The binder covers a stretch of exposed strand and loop on a DUF306 domain-containing protein from Sphingomonadales, along with part of a nearby helix. This surface mixes small side chains and prolines with several arginines. The binder, a 64-residue miniprotein, lays its first strand along a target strand and rests its first helix alongside.

Target sequence: MKKCTAFSAAALTAAFLALAGCTGDTATRPPAEVPPPAASGLSGTSWKLVNFQSSDDAQGTATPGEGRSYTLEFGADGALAMQLDCNRGRATYAAGASNALTIGPVASTRALCPQPDIGQTLAARLPDVASYTLRDGHLFLALKMDGGIFEFAPL

Starting binder: SDEDFDAIEKLLKAIGIDHPSKMAKNQSVVASENKDGDIVPRLLDKQGRVLYYMVNDKLYEVPQ

Folding the sequences together gives this model.
Amino acid sequence: MKKCTAFSAAALTAAFLALAGCTGDTATRPPAEVPPPAASGLSGTSWKLVNFQSSDDAQGTATPGEGRSYTLEFGADGALAMQLDCNRGRATYAAGASNALTIGPVASTRALCPQPDIGQTLAARLPDVASYTLRDGHLFLALKMDGGIFEFAPL
Amino acid sequence: SDEDFDAIEKLLKAIGIDHPSKMAKNQSVVASENKDGDIVPRLLDKQGRVLYYMVNDKLYEVPQ
């Protein structure tokens, strides 16, 4: 595939952020990327936040406000969809050996939800998750460096 | 809505990130409406500082 070998356009890109030729409008990777393998035991499951137990003694346990809903949905292709009360979020996940769990950066909407709203905390801390535990029908997500534990009940 | 996530994708592509999975782990991206009703995506660092945002398909880099 020799479409649009870049030449001579190198002189044009500095001042105007102008894109010339196909090198300027080409993303570095094709859109059909292979997603990471779905996690065993998590794929196809959906969960509702029960609490966050911070390791900071001054913070204690945070719970969703009455009537608020925060959910995680673990998709088959490593997609992680989330409801953050009046907001929505997306990330990726990958499960590994010994219940290791990696969650990628979160993309989300940021409307003002009714207070109190723990959704920003959930979205900000999910990438710090290091492992998961399934126990008594609940999902526990442990943060790296003993940063805390999110507990979820099944939907 | 899908419009919010479409705006996020445009921002990421403009800065050379073709999927959210290729963001730095300590970054996040959000979208919200400004006072004029425009959907404004913002790339944030771990401290919540805006690194880039996009208004009407124009990319802006915030000096740090």
């Amino acid at each position: 595939m020799k479409k649009c070998t870049a030449f001579s356009a190198a002189a044009l890109t500095a001042a105007f952020l102008a894109l010339a030729g196909c090198t300027g409008d080409t993303a570095t990777r094709p859109p059909a990327e292979v997603p990471p393998p779905a996690a065993s035991g998590l794929s196809g499951t959906s969960w509702k936040l029960v609490n966050f137990q911070s390791s900071d003694d001054a913070q204690g346990t945070a719970t969703p406000g009455e009537g608020r809903s925060y959910t995680l949905e673990f998709g088959a292709d490593g997609a992680l969809a989330m409801q953050l009360d009046c907001n929505r979020g997306r990330a990726t996940y990958a499960a590994g050996a010994s219940n290791a769990l990696t969650i990628g950066p979160v993309a989300s909407t940021r409307a003002l939800c009714p207070q109190p709203d723990i959704g920003q905390t959930l979205a900000a801390r999910l990438p710090d998750v290091a492992s998961y535990t399934l126990r008594d029908g609940h999902l526990f997500l442990a943060l790296k460096m003993d940063g805390g534990i999110f507990e979820f009940a099944p939907l | 809505s899908d419009e919010d996530f479409d705006a996020i994708e445009k921002l990421l592509k403009a800065i050379g990130i073709d999927h959210p999975s290729k963001m730095a782990k300590n970054q996040s991206v959000v979208a919200s409406e400004n006072k004029d009703g425009d959907i404004v995506p913002r790339l944030l660092d771990k401290q919540g500082r805006v690194l880039y945002y996009m208004v009407n398909d124009k990319l802006y880099e915030v000096p740090q």

Every structure and binding outcome here is computed, not measured. Each step mutates the baseline, the best design so far, and only a variant that improves on it is carried forward. Mutations always refer to the binder.

## Step 1: p.Lys22Glu + p.Val30Ala

Lys22 sits in a loop with no steady target contact, while Val30, in the first strand, rests against target Arg110. The predicted effect on binding is unfavorable. The variant cannot be placed reliably on the target. Alanine may offer too little surface to the arginine, but the charge reversal could also be responsible.

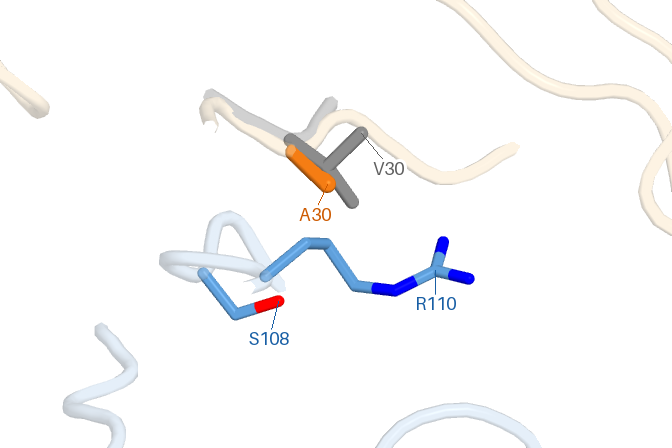
Close-up of p.Val30Ala near target Ser108 and Arg110, with the old side chain gray, the new one orange and target residues blue. Each close-up shows one of several predicted models, with close polar atoms joined by dashes; a bond that most other predictions lack is treated as absent in the text.

## Step 2: p.Phe5Arg

Phe5, in the first helix, lies across target Arg88, Gly89, Arg90, Ala107, Ser108 and Thr109. In the model, this variant underperforms the baseline, and its position is uncertain. Glycine and alanine leave room for a flat ring, whereas arginine probably fits poorly and brings positive charge between the target's arginines.

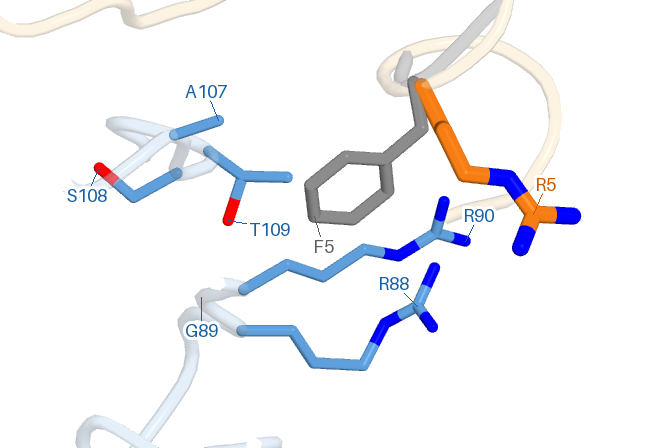
p.Phe5Arg, laid onto the earlier pose, by target Arg88 to Arg90 and Ala107 to Thr109.

## Step 3: p.Asp18Leu

Asp18 is a loop residue without a lasting target contact. The computed binding call is a loss. No dependable pose emerges, and the contacts do not explain why.

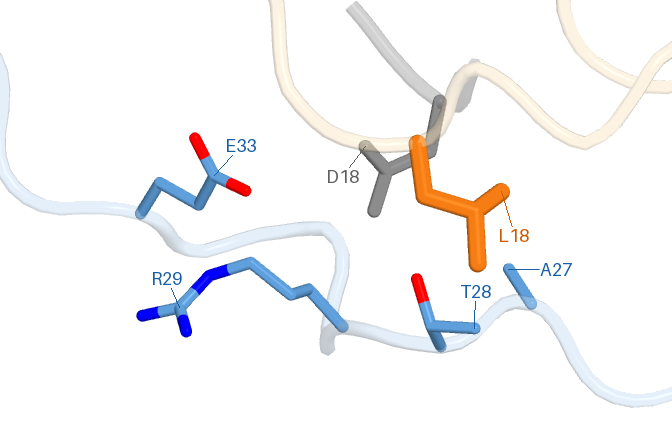
p.Asp18Leu, laid onto the earlier pose, with target Ala27, Thr28, Arg29 and Glu33.

## Step 4: p.Phe5Asn + p.Met23Leu

Phe5 covers the patch around target Gly89, and the binder's loop residue Met23 leans on target Pro105. This pair is predicted to weaken the interaction. The binding mode becomes unclear. Small, polar asparagine probably cannot replace the ring's broad surface, though leucine may contribute too.

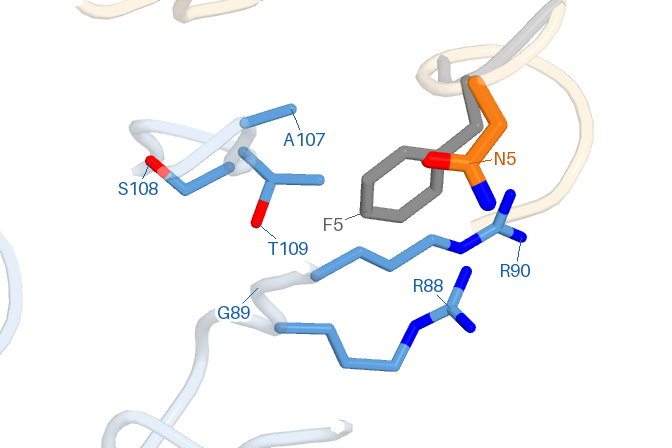
p.Phe5Asn, laid onto the earlier pose, by target Arg88 to Arg90 and Ala107 to Thr109.

## Step 5: p.Ser1Thr + p.Phe5Arg

Ser1 makes a backbone hydrogen bond to target Arg88, which Phe5 also touches. The variant's affinity is estimated to be lower than the baseline's. Again no trustworthy pose appears. Arg5 is unfavorable alone, so the most we learn about threonine is that it offers no rescue.

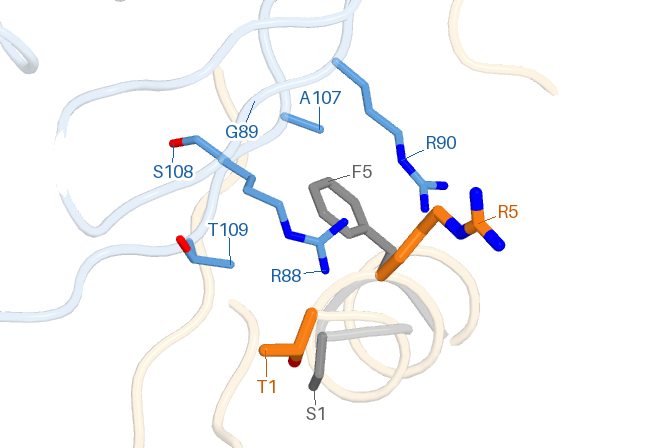
p.Ser1Thr + p.Phe5Arg, laid onto the earlier pose, with target Arg88 to Arg90 and Ala107 to Thr109.

## Step 6: p.Ile8Met

Ile8, a helical turn beyond Phe5, contacts target Ala107. Introducing methionine is expected to raise binding greatly. Met8 keeps that contact and extends to target Ser108, suggesting that a longer, unbranched side chain settles better against this strand. The variant becomes the baseline.

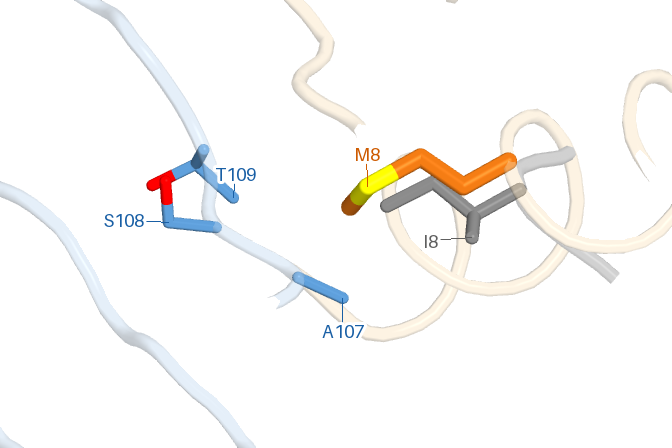
p.Ile8Met beside target Ala107, Ser108 and Thr109.

## Step 7: p.Val50Thr

Val50 lies in a loop and has no regular contact with the target. The modelled effect on binding is favorable, and the mutation is kept. Thr50 makes no steady contact either. Elsewhere, binder Arg42 now lies near target Arg110, but a pairing of like charges does not explain the gain.

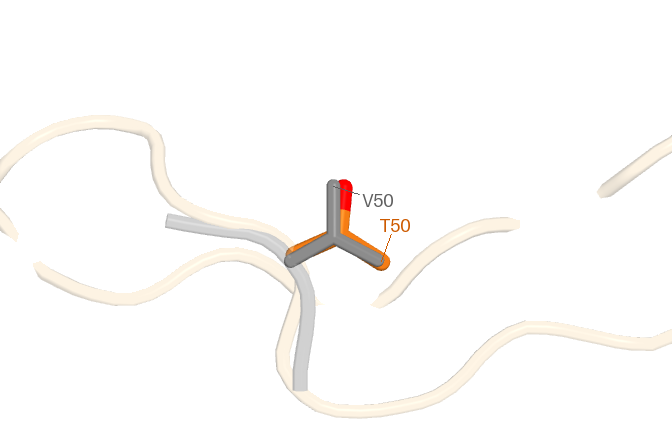
p.Val50Thr, with no target residue close enough to draw.

## Step 8: p.Asp2Phe

In the current baseline, Asp2 of the first helix forms salt bridges with target Arg88 and Arg90. The variant's predicted binding falls far short of the baseline's. Its placement is unreliable, probably because an uncharged ring cannot replace the carboxylate's attraction to these arginines.

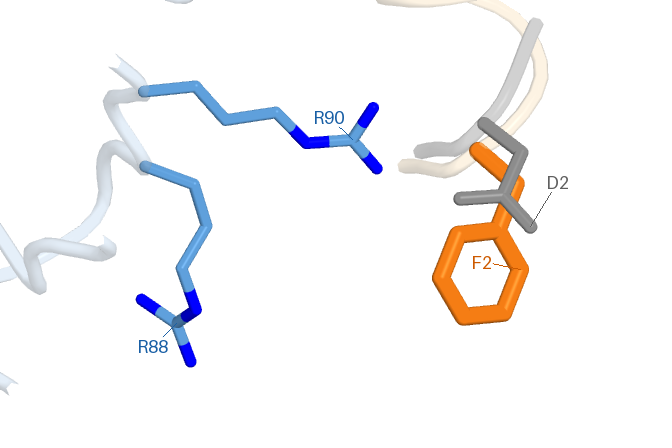
p.Asp2Phe beside target Arg88 and Arg90.

## Step 9: p.Asp45Asn

Asp45 occupies a loop without consistently touching the target. The computed call is essentially no change, so the baseline stands. Asn45 also makes no steady contact, and the charge here seems to matter little.

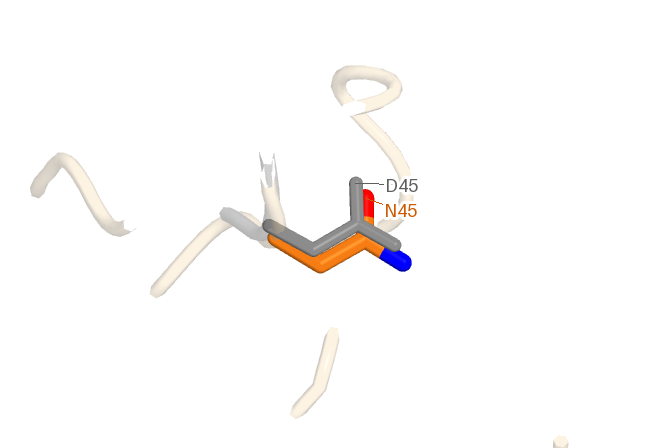
p.Asp45Asn, with no target residue within drawing range.

## Step 10: p.Phe5Tyr

Phe5 now rests on target Arg88, Gly89, Arg90, Ala107 and Thr109. The thing to know about tyrosine here is that it sharply weakens the predicted interaction. The model no longer settles on a pose. Only a hydroxyl is added, so the site may lack either room or a hydrogen-bonding partner for it.

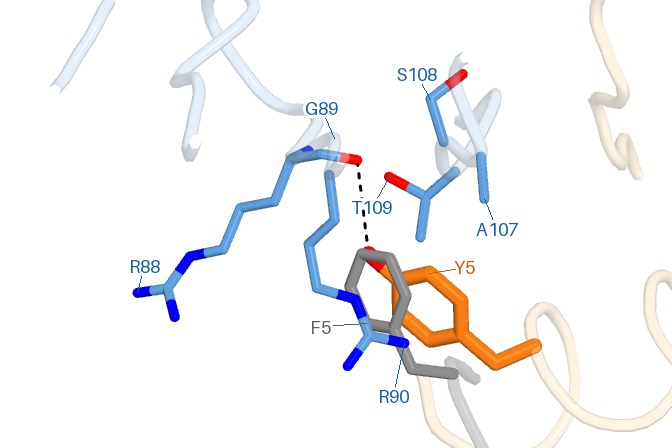
p.Phe5Tyr by target Arg88 to Arg90 and Ala107 to Thr109.

## Step 11: p.Met23Phe + p.Ser32Ala

Met23 touches target Pro105, and Ser32, in the first strand, touches target Arg110. Affinity is estimated to be much lower than the baseline's, with no credible pose. A rigid ring may crowd the proline, or the serine hydroxyl may be missed; this step cannot separate the two.

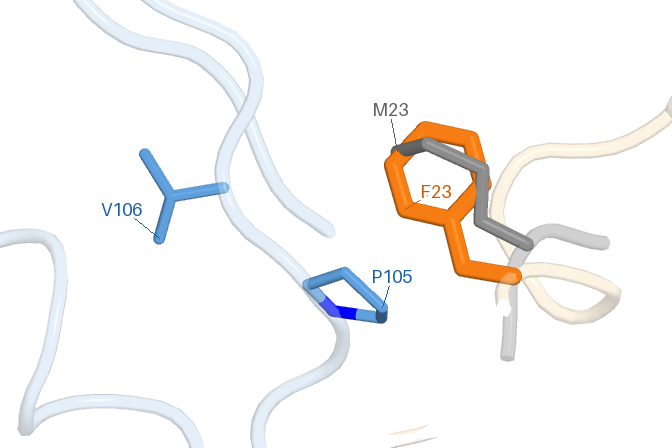
p.Met23Phe beside target Pro105 and Val106.

## Step 12: p.Ser21Tyr

Ser21, in a loop, only grazes target Thr92. Introducing tyrosine is expected to lower binding. Tyr21 still just brushes Thr92, so the extra bulk adds no real packing, although the contacts leave the loss itself unexplained.

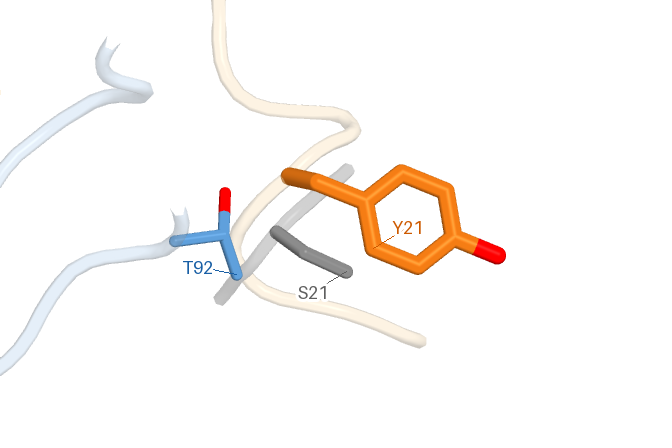
p.Ser21Tyr beside target Thr92.

## Step 13: p.Ser28Met + p.Asp57Gly

Ser28, in the first strand, makes glancing contact with target Val106, while Asp57 is in a loop with no steady target partner. The predicted effect is favorable, and both mutations enter the baseline. Met28 now lies firmly against Val106, and Gly57 gains no contact. The added nonpolar packing is a plausible cause, but neither mutation is tested alone.

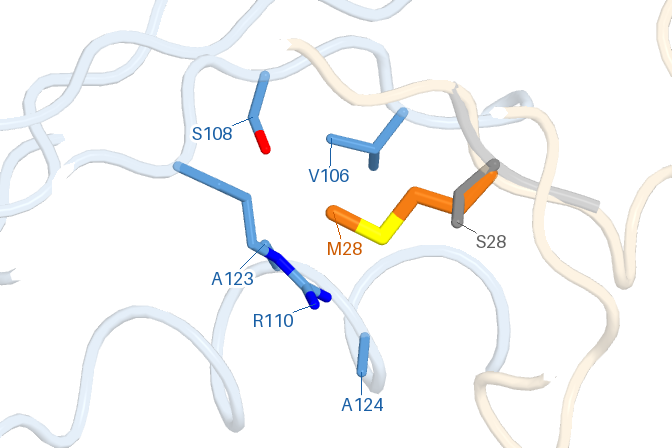
p.Ser28Met among target Val106, Ser108, Arg110, Ala123 and Ala124.

## Step 14: p.Ala24Ser + p.Arg49Asn

Both are loop positions: Ala24 skims target Pro105, and Arg49 has no persistent contact. In the model, this variant outperforms the baseline and replaces it. Ser24 still only skims the proline, and Asn49 finds no partner. The contacts account for neither the gain nor which mutation supplies it.

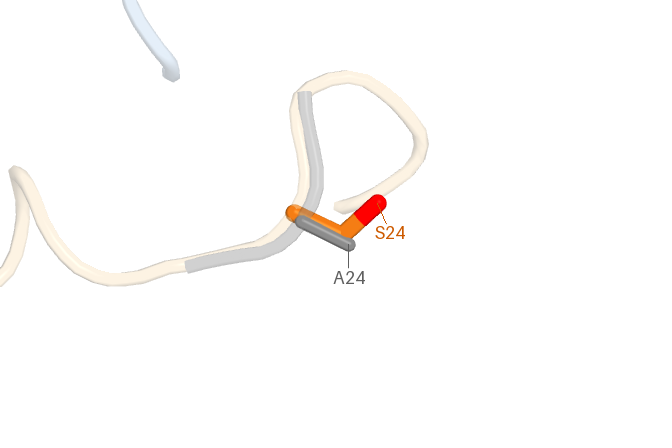
p.Ala24Ser, with no target residue near enough to show.

## Step 15: p.Phe5Leu

Phe5 still spans the patch around target Gly89 and Ala107. The computed call is a large loss, and the pose is uncertain. Leucine is nonpolar but branched and smaller. Taken with the arginine, asparagine and tyrosine variants, this suggests that the site selects for phenylalanine's flat shape and size as well as its hydrophobicity.

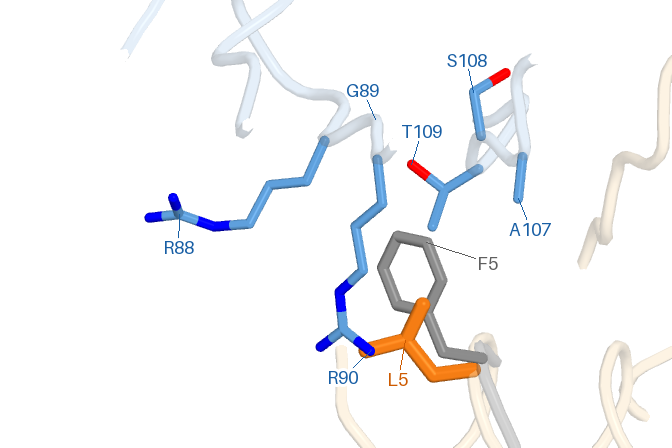
p.Phe5Leu, laid onto the earlier pose, by target Arg88 to Arg90 and Ala107 to Thr109.

## Step 16: p.Leu44Glu

Leu44, in the second strand, lightly touches target Arg110. Glutamate is predicted to leave the strength of the interaction about the same, and it is not kept. Glu44 does form a salt bridge with Arg110. The cost of stripping water from the charges may cancel that attraction.

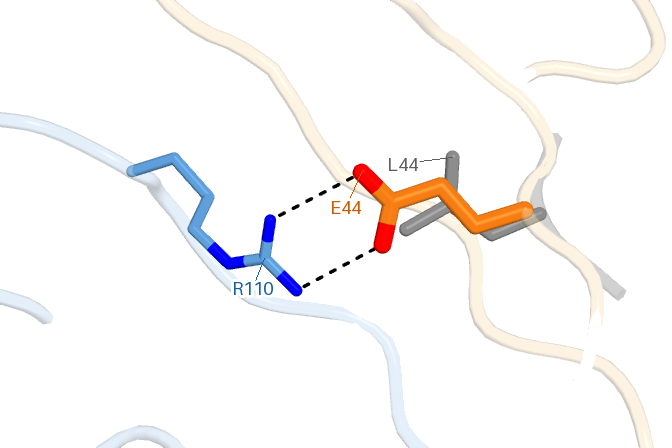
p.Leu44Glu beside target Arg110.

## Step 17: p.Gln27Asn + p.Ser32Met

The loop residue Gln27 has marginal contact with target Pro105, and Ser32 sits against target Arg110. Estimated affinity is far below the baseline's, and the binder cannot be positioned with confidence. Both smaller and larger replacements of Ser32 now appear in large losses, hinting that its hydroxyl matters, but each comes with another mutation.

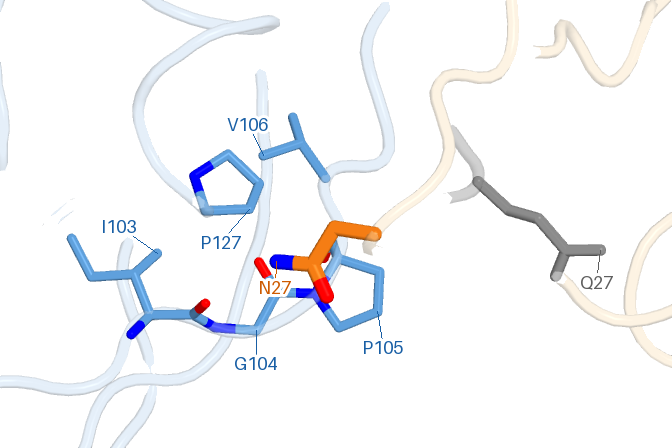
p.Gln27Asn, laid onto the earlier pose, near target Ile103 to Val106 and Pro127.

## Step 18: p.Met8Phe + p.Val30Gln

Met8 lies along target Ala107, Ser108 and Thr109, and Val30 meets target Arg110. Introducing this pair is expected to lower binding steeply, and no reliable pose remains. Phenylalanine may be too rigid where methionine fits, and glutamine, like alanine earlier, gives up valine's strand-favoring branched shape. Either could be the cause.

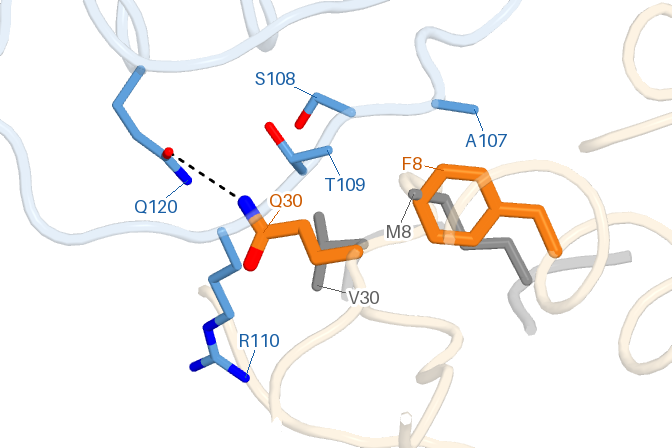
p.Met8Phe + p.Val30Gln with target Ala107 to Arg110 and Gln120.

## What this target wants

The best design is the baseline from step 14, carrying p.Ile8Met + p.Ala24Ser + p.Ser28Met + p.Arg49Asn + p.Val50Thr + p.Asp57Gly. Its predicted binding is far better than that of the starting design, and its interface is modelled with confidence.

Final binder: SDEDFDAMEKLLKAIGIDHPSKMSKNQMVVASENKDGDIVPRLLDKQGNTLYYMVNGKLYEVPQ

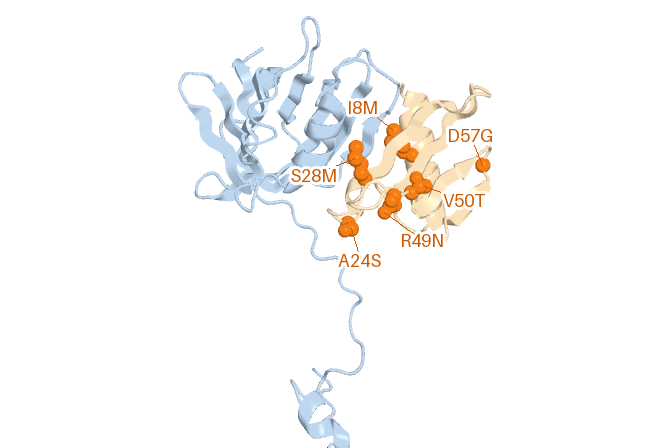
The final complex, with the target pale blue, the binder pale orange and side chains that differ from the start as orange spheres.

The predictions favor a binder that pairs with the target's strand and packs closely beside it. Binder Val29 and Ala31 supply backbone hydrogen bonds to target Val106, Ser108 and Arg110. Binder Lys25 hydrogen-bonds to the backbone of target Pro127, and binder Lys46 forms a salt bridge with target Asp128. None of these binder positions is varied here.

The clearest preferences lie in the binder's first helix: an acidic residue at position 2 facing target Arg90, phenylalanine at 5 over target Gly89 and Ala107, and flexible methionine at 8 along target Ala107 to Thr109. Paired mutations give weaker support for binder Met28, which finally contacts target Val106 and Ala123, and for keeping binder Met23 on target Pro105 and binder Val30 and Ser32 on target Arg110.

The predictions argue against replacing binder Phe5, even conservatively, trading away the charge of Asp2, or substituting leucine at 18 or tyrosine at 21. They also show that a new salt bridge need not help, and that loop positions without steady target contact can shift the outcome either way.